# Fitting a nanobody to a DUF7768 domain

How can a binder cover a surface where charged side chains lie among hydrophobic ones? Burying a hydrocarbon is usually favorable, but burying a charge strips away its water at a cost. The site on this DUF7768 domain-containing protein from Bacillota poses that problem across helices, strands and a loop. All structures and binding outcomes here are computational estimates, and none has been measured.

Target sequence: MMKRVYVCAPLGGNIEENLKKVKTYTAYALRCGTAPVVPHFYAECLDDNDPKDREIGLAAGMSLLWLCDEIWTFGDTVTDGMRAELKFCKNLNIRTRHITEKEIQNVLGGKTL

Starting nanobody: DVQLVESGGGLVQAGGSLRLSCAASGFIFSDADLYWGRQAPGKGREWVSDIIEIINVKYYASSVKGRFTISRDNAKNTLYLQMNNLKPEDTALYYCVKLDALIGFKPRKVWGQGTQVTVSS

Here is the predicted structure of the unmutated complex.
């Protein structure tokens, strides 16, 4: 069974730039042979600036998170949403990894796979 | 009750160093998610540094990277911020923040009262 991996990365702030980065992180996870869970794309279906819509998106992502085999953190900042996801995973003993930019480049650079 | 008490602030000349402490009580410190923030005069609150022990990663705002070092001592229930090569733009009220229990998957924060850091040129 393919590993389900929750993509943990910034969204809030500059949503458009952050979604571009999340697409890169998703591609990395796919090329590693995992099934990425990426609730960030719910922002395309909801108004993340509306507090009610933000709560809906966060709750949906958290409901999927407990079904994941691992959570992978990306980027060089940590947001409140990421902290909540990591706290949830710590409480449920879900395996946690940090993925560096170098690791992403090694896979998505296309030179040695 | 949750208490976060910051200390170690003060007046220092540019290029100097300070070590901030956040003494914590009222919860199991080793299970807690704590980080540093600051608020400069007339500006909004700014995240400064976080330590996520489960992945063994320390995070820093770009403005402080290479100059500040976060650490925690679970035996002393204390979060630290070592600040080196201080600049006038580091002048701010520094506070620690505890990410509290999730309520409907929404994180709640508890803030310390802060310790003032003033960097003169």
């Amino acid at each position: 069974m393919m590993k389900r991996v929750y993509v943990c990365a910034p969204l809030g702030g500059n949503i458009e730039e952050n979604l571009k980065k999340v697409k890169t992180y998703t591609a990395y996870a796919l090329r590693c042979g995992t099934a990425p869970v990426v609730p960030h794309f719910y922002a395309e279906c909801l108004d993340d600036n509306d507090p009610k819509d933000r709560e809906i998106g966060l709750a949906a992502g958290m409901s999927l998170l407990w079904l994941c085999d691992e959570i992978w953190t990306f980027g060089d900042t940590v947001t409140d949403g990421m902290r909540a996801e990591l706290k949830f995973c710590k409480n449920l003993n879900i395996r946690t990894r940090h993925i560096t930019e170098k690791e992403i480049q090694n896979v998505l650079g296309g030179k040695t796979l | 009750d949750v208490q976060l008490v910051e200390s170690g602030g003060g007046l220092v000349q540019a290029g100097g160093s300070l070590r901030l402490s956040c003494a914590a009580s009222g919860f199991i410190f080793s299970d807690a998610d704590l980080y540093w923030g600051r608020q400069a005069p007339g500006k909004g609150r700014e995240w400064v540094s976080d330590i996520i022990e489960i992945i063994n990663v320390k995070y820093y705002a770009s403005s402080v990277k290479g100059r500040f070092t976060i650490s925690r001592d679970n035996a002393k229930n204390t979060l630290y911020l070592q600040m080196n090569n201080l600049k006038p733009e580091d002048t701010a009220l520094y506070y620690c923040v505890k990410l509290d229990a999730l309520i409907g998957f929404k994180p709640r924060k508890v803030w310390g009262q802060g310790t003032q850091v003033t960097v003169s040129s």

Residues are numbered sequentially along each chain, not by an antibody scheme. Each design is made from and compared with the current lead, initially the starting nanobody.

## CDR1 and CDR2 across the site

Design 1 makes the edit I55L in CDR2, where binder I55 rests against the target's strand residues T73, T96, R97 and H98. Is it an improvement on the current lead?

Prediction: No, the two are roughly equal, and I55 stays. Leucine keeps those contacts and also reaches target L86, suggesting that the patch accepts either hydrophobic shape.

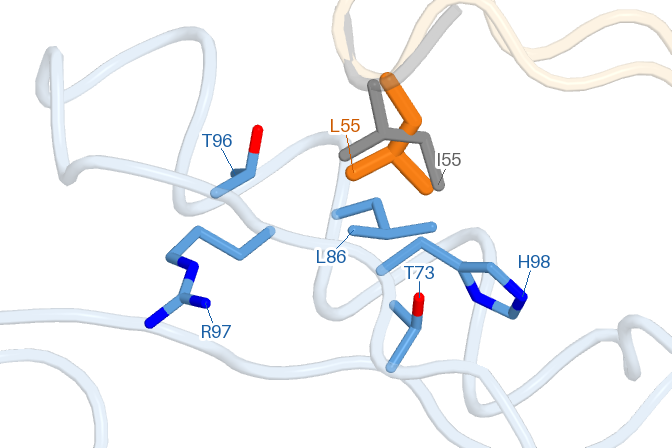
I55L beside target T73, L86, T96, R97 and H98, with the old side chain gray, the new one orange and target residues blue. The close-ups each come from a single predicted structure, whose polar contacts are dashed; the discussion ignores those that don't recur across predictions.

Design 2 replaces the same strand-facing isoleucine through I55D. Does binding get better or worse?

Prediction: Worse, most likely. The model cannot place this variant reliably. Since leucine is tolerated, the likely trouble is a short, charged side chain where hydrocarbon covered the strands.

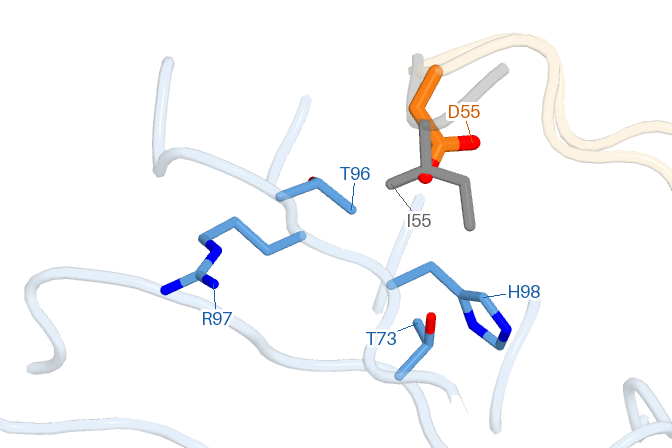
I55D with target T73, T96, R97 and H98.

Binder D33, in CDR1, forms a salt bridge with K87 on a target helix. Suppose design 3 introduces D33S: what happens to binding?

Prediction: It probably weakens. No dependable bound structure emerges, but serine is neutral and shorter, so losing the charge pair is a plausible cause.

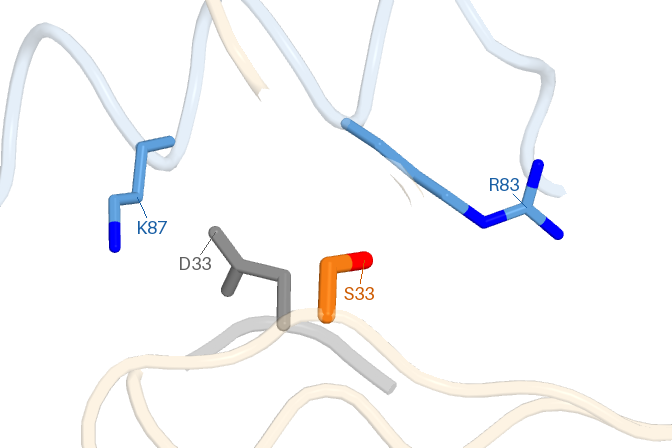
D33S with target R83 and K87.

Binder D50, in CDR2, touches target V78 and forms a salt bridge with target R83. Does D50W, design 4, enhance affinity, reduce it or leave it alone?

Prediction: It reduces affinity, and the binding geometry is uncertain. Tryptophan removes the charge and adds considerable bulk, and either could be responsible.

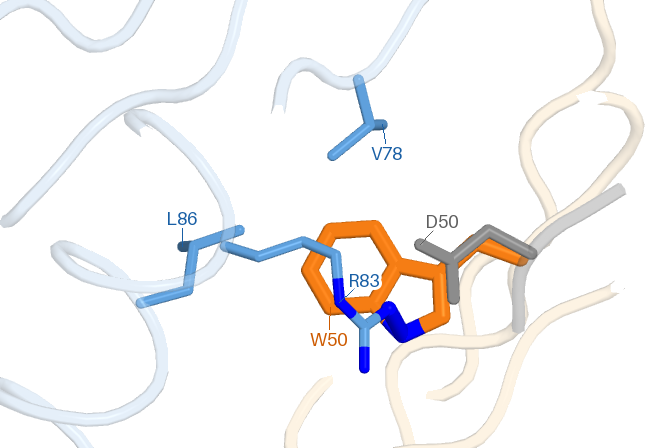
D50W with target V78, R83 and L86.

Design 5 carries Y59R in CDR2, where binder Y59 lies along the target loop at D76, T77 and V78. If built, would it beat the current lead?

Prediction: Probably not; it would fall short. Arginine might seem a good partner for target D76, but no trustworthy model shows such a pairing. The loop may prefer the broad face of an aromatic ring.

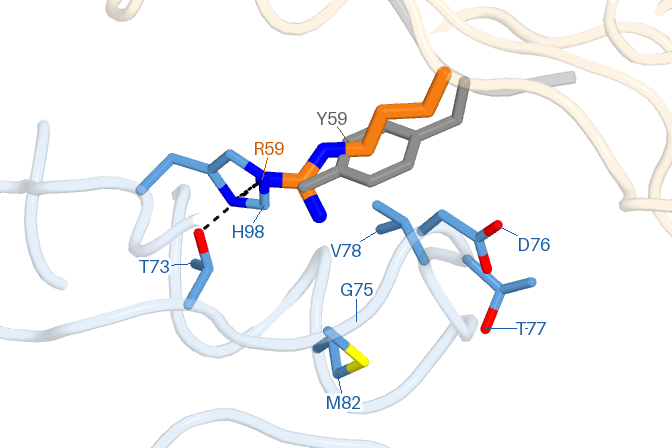
Y59R with the target loop from G75 to V78, plus T73, M82 and H98.

Design 6 applies D50F to the binder aspartate that meets target V78 and R83. Does this improve on the current lead?

Prediction: No, it is a step backward, with no convincing bound arrangement. Phenylalanine is smaller than tryptophan, yet apparently no substitute for an acid beside the arginine.

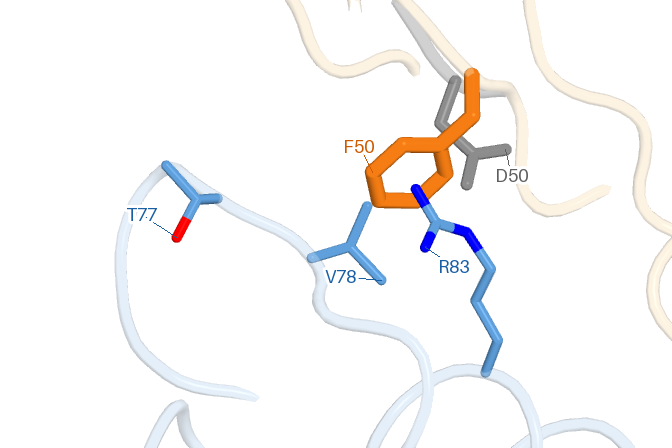
D50F laid onto the earlier design's pose, with target T77, V78 and R83.

Binder S30, in CDR1, only grazes target K90. Is binding stronger or weaker with S30T, design 7?

Prediction: Most likely neither, so S30 stays. Threonine remains at the fringe of K90, where its extra methyl group probably has little to touch.

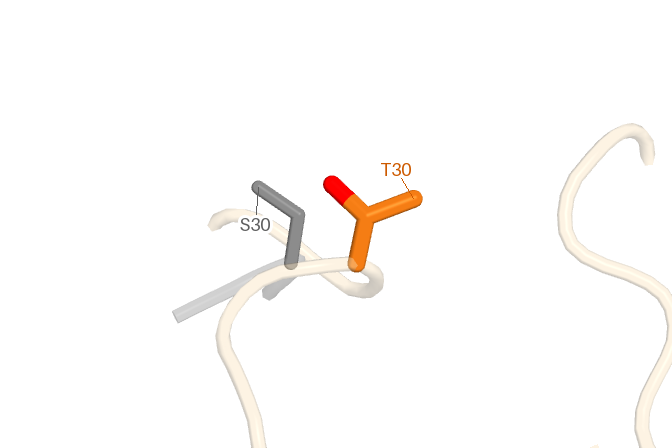
S30T, with no target residue close enough to be drawn.

## CDR3 and CDR2 along the helix and strands

Binder P107, in CDR3, sits against the target's helical A84. What would happen to binding if design 8 introduced P107F?

Prediction: Probably little change, and the edit is not kept. The ring touches target D80 as well as A84, but the wider contact brings no clear benefit.

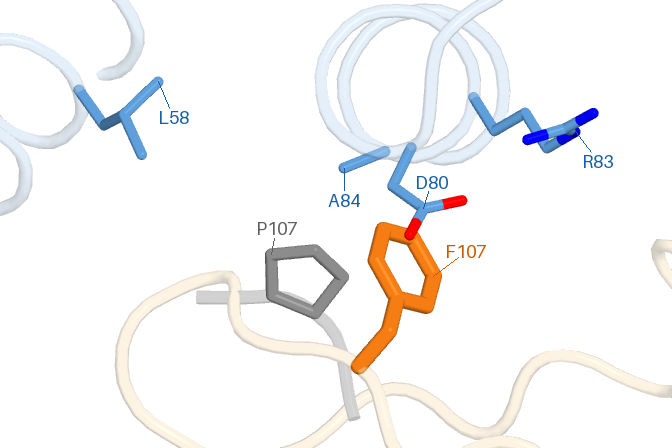
P107F with target L58, D80, R83 and A84.

Design 9 makes V57T in CDR2, where binder V57 leans on target H98. Is the edit favorable, unfavorable or neutral for affinity?

Prediction: Neutral, so V57 stays. Threonine only brushes H98. Elsewhere, binder I54 gains a backbone hydrogen bond to target T96, while binder framework residue W47 loses contact with target T77. These small shifts may offset one another.

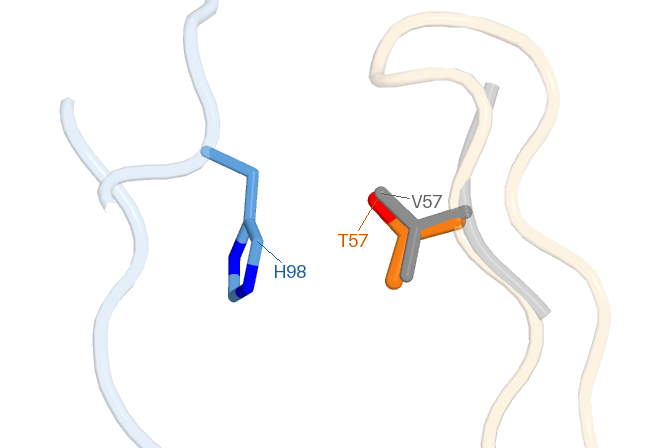
V57T with target H98.

Design 10 uses D50N, turning the binder acid beside target V78 and R83 into an amide. Would it outperform the current lead?

Prediction: Probably not; it would bind less well, and its placement is unresolved. Asparagine is nearly the size of aspartate, so bulk cannot explain every loss here. Asparagine, phenylalanine and tryptophan all lack the negative charge, which points to the salt bridge with R83.

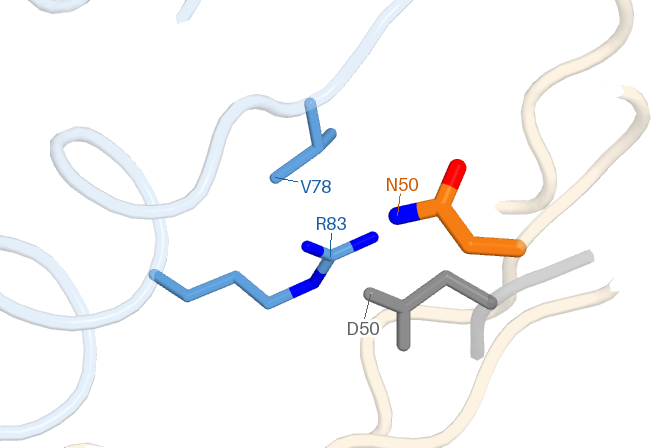
D50N with target V78 and R83.

Binder L99, in CDR3, lies against target R83. Is design 11, with L99Q, an advance on the current lead?

Prediction: Yes, an improvement, and it becomes the current lead. Glutamine contacts target D80 and R83, hydrogen bonding to the backbone of D80 and to R83. Binder P107 also gains contact with D80. The amide probably suits this charged stretch of helix because it can donate and accept hydrogen bonds, which leucine's side chain cannot.

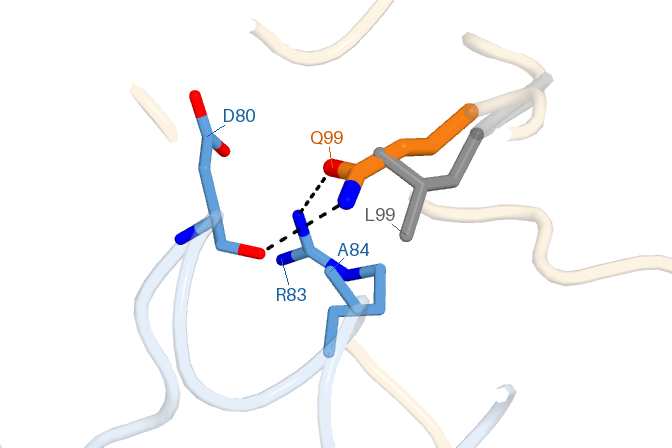
L99Q with target D80, R83 and A84.

Design 12 adds I54Q in CDR2, where binder I54 touches K90 on the target helix and T96 on a strand. Does binding get worse or better?

Prediction: Better, most likely, and the current lead now carries L99Q and I54Q. Glutamine keeps both contacts, reaches target L86, and hydrogen bonds to the L86 backbone and to T96. These links to helix and strand seem to outweigh two losses: a backbone hydrogen bond from binder S30 to target K90, and the contact of binder I55 with target R97.

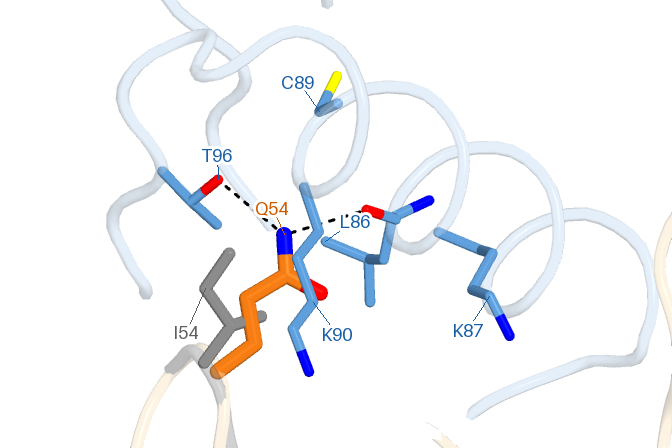
I54Q with target L86, K87, C89, K90 and T96.

## Around the target helix from D80 to K90

Binder Y35, in CDR1, rests against target R83. Suppose design 13 introduces Y35G: how does binding respond?

Prediction: It probably weakens a great deal. Glycine makes no lasting contact with the target. Binder Q99 loses its packing on target D80 and its hydrogen bond to that backbone, and binder D31 loses a backbone hydrogen bond to target K87, although binder L102 gains contact with K87. The tyrosine likely both covers R83 and supports its own neighbors, and glycine may also loosen the backbone.

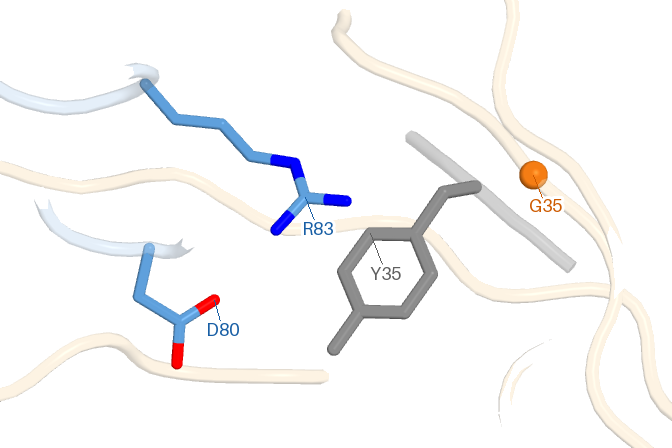
Y35G with target D80 and R83.

Design 14 makes Q54L, replacing the binder glutamine that touches target K90 and hydrogen bonds to L86 and T96. Does the edit raise, lower or preserve affinity?

Prediction: It lowers affinity. Leucine still touches L86, K90 and T96 but forms neither hydrogen bond. Together with the result for isoleucine, this suggests that filling the space is only part of the job.

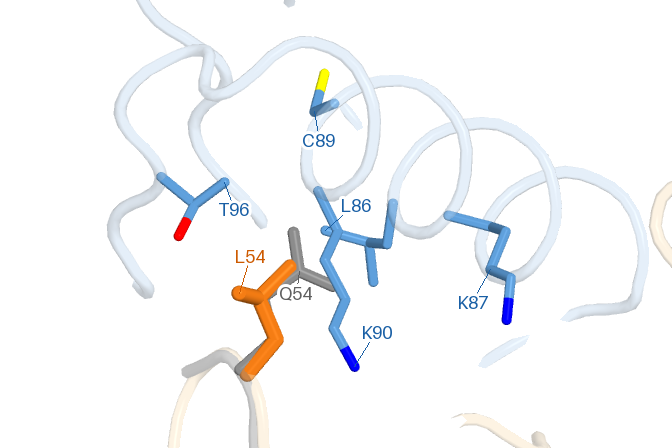
Q54L with target L86, K87, C89, K90 and T96.

Design 15 makes Q99N, shortening the binder side chain that hydrogen bonds to target D80 and R83. Would it bind more tightly than the current lead?

Prediction: Probably not; it would fall behind. Asparagine scarcely reaches either residue. It offers the same amide on a chain one carbon shorter, so length appears to matter along with polarity.

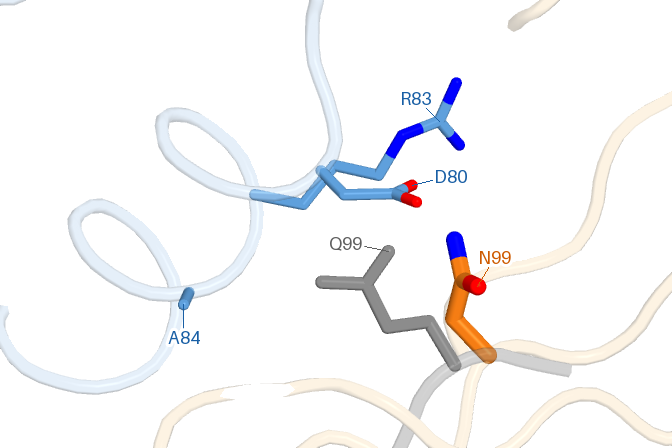
Q99N with target D80, R83 and A84.

Design 16 places Q54D where the binder glutamine meets target L86, K90 and T96. Is this an improvement on the current lead?

Prediction: No, a step backward, so Q54 stays. Aspartate forms a salt bridge with K90 but gives up the packing and hydrogen bonds at L86 and T96. Binder S30 regains its backbone bond to K90, and binder I52 and I55 pick up contacts with target L86 and R97 respectively. Even with these additions, the charge pair seems worth less than glutamine's links.

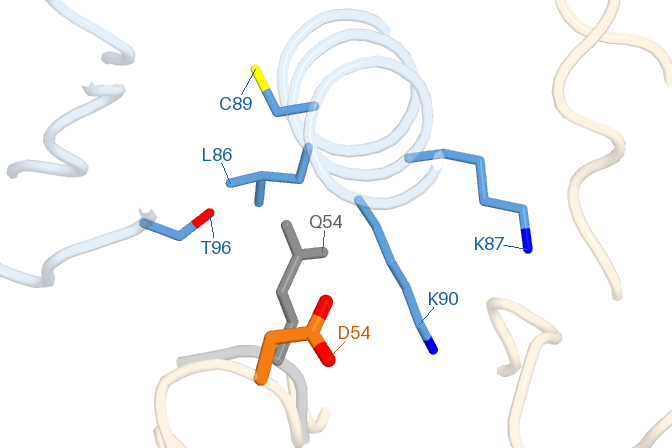
Q54D with target L86, K87, C89, K90 and T96.

In the current lead, binder P107 in CDR3 contacts target D80. Does design 17, with P107I, bind better or worse?

Prediction: Better, most likely, and the edit is kept. Isoleucine also contacts D80, while binder W47 and K106 regain packing against target V78 and E55 respectively. The local contacts do not explain the gain. Simply removing proline seems insufficient, since phenylalanine makes little difference, though that comparison uses an earlier lead.

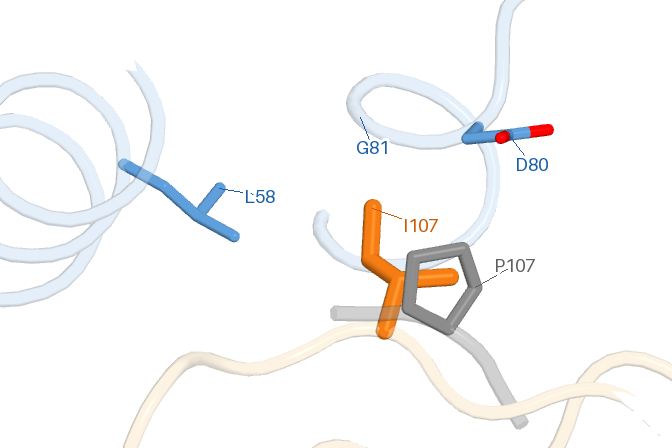
P107I with target L58, D80 and G81.

## The whole interface

Design 17 is the best overall, combining I54Q, L99Q and P107I. It is predicted to bind far better than the starting nanobody, and its interface is modelled with confidence.

Final nanobody: DVQLVESGGGLVQAGGSLRLSCAASGFIFSDADLYWGRQAPGKGREWVSDIIEQINVKYYASSVKGRFTISRDNAKNTLYLQMNNLKPEDTALYYCVKQDALIGFKIRKVWGQGTQVTVSS

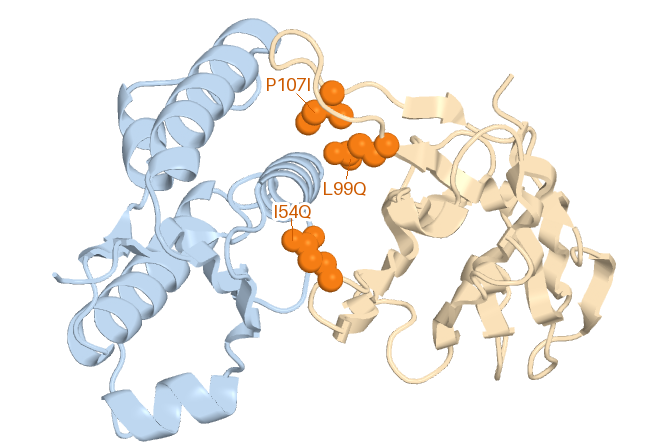
The final complex, with the target pale blue, the binder pale orange and the side chains changed by I54Q, L99Q and P107I as orange spheres.

What does this target want from a binder? Around target D80 and R83, the predictions favor an acid at binder position 50, tyrosine at 35 and glutamine at 99. Another glutamine, at 54, links the target's L86 backbone to T96. They also favor an aliphatic side chain at binder position 55 against the strands, tyrosine at 59 along the loop, and isoleucine at 107. Aspartate is preferred to serine at 33, although its salt bridge is absent from the final model.

That model also places binder L102 and F105 against hydrophobic helical residues, and pairs binder K65 and K109 with target D76 and D80 respectively, but no edit tests their importance. Binder positions 30 and 57 tolerate threonine.

The predictions argue against removing the charge at binder position 50, introducing aspartate at 55 or arginine at 59, and especially stripping away the side chain at 35. At 54 and 99 they disfavor the hydrophobic and shorter polar alternatives tried, preferring an amide long enough to reach the target's backbone.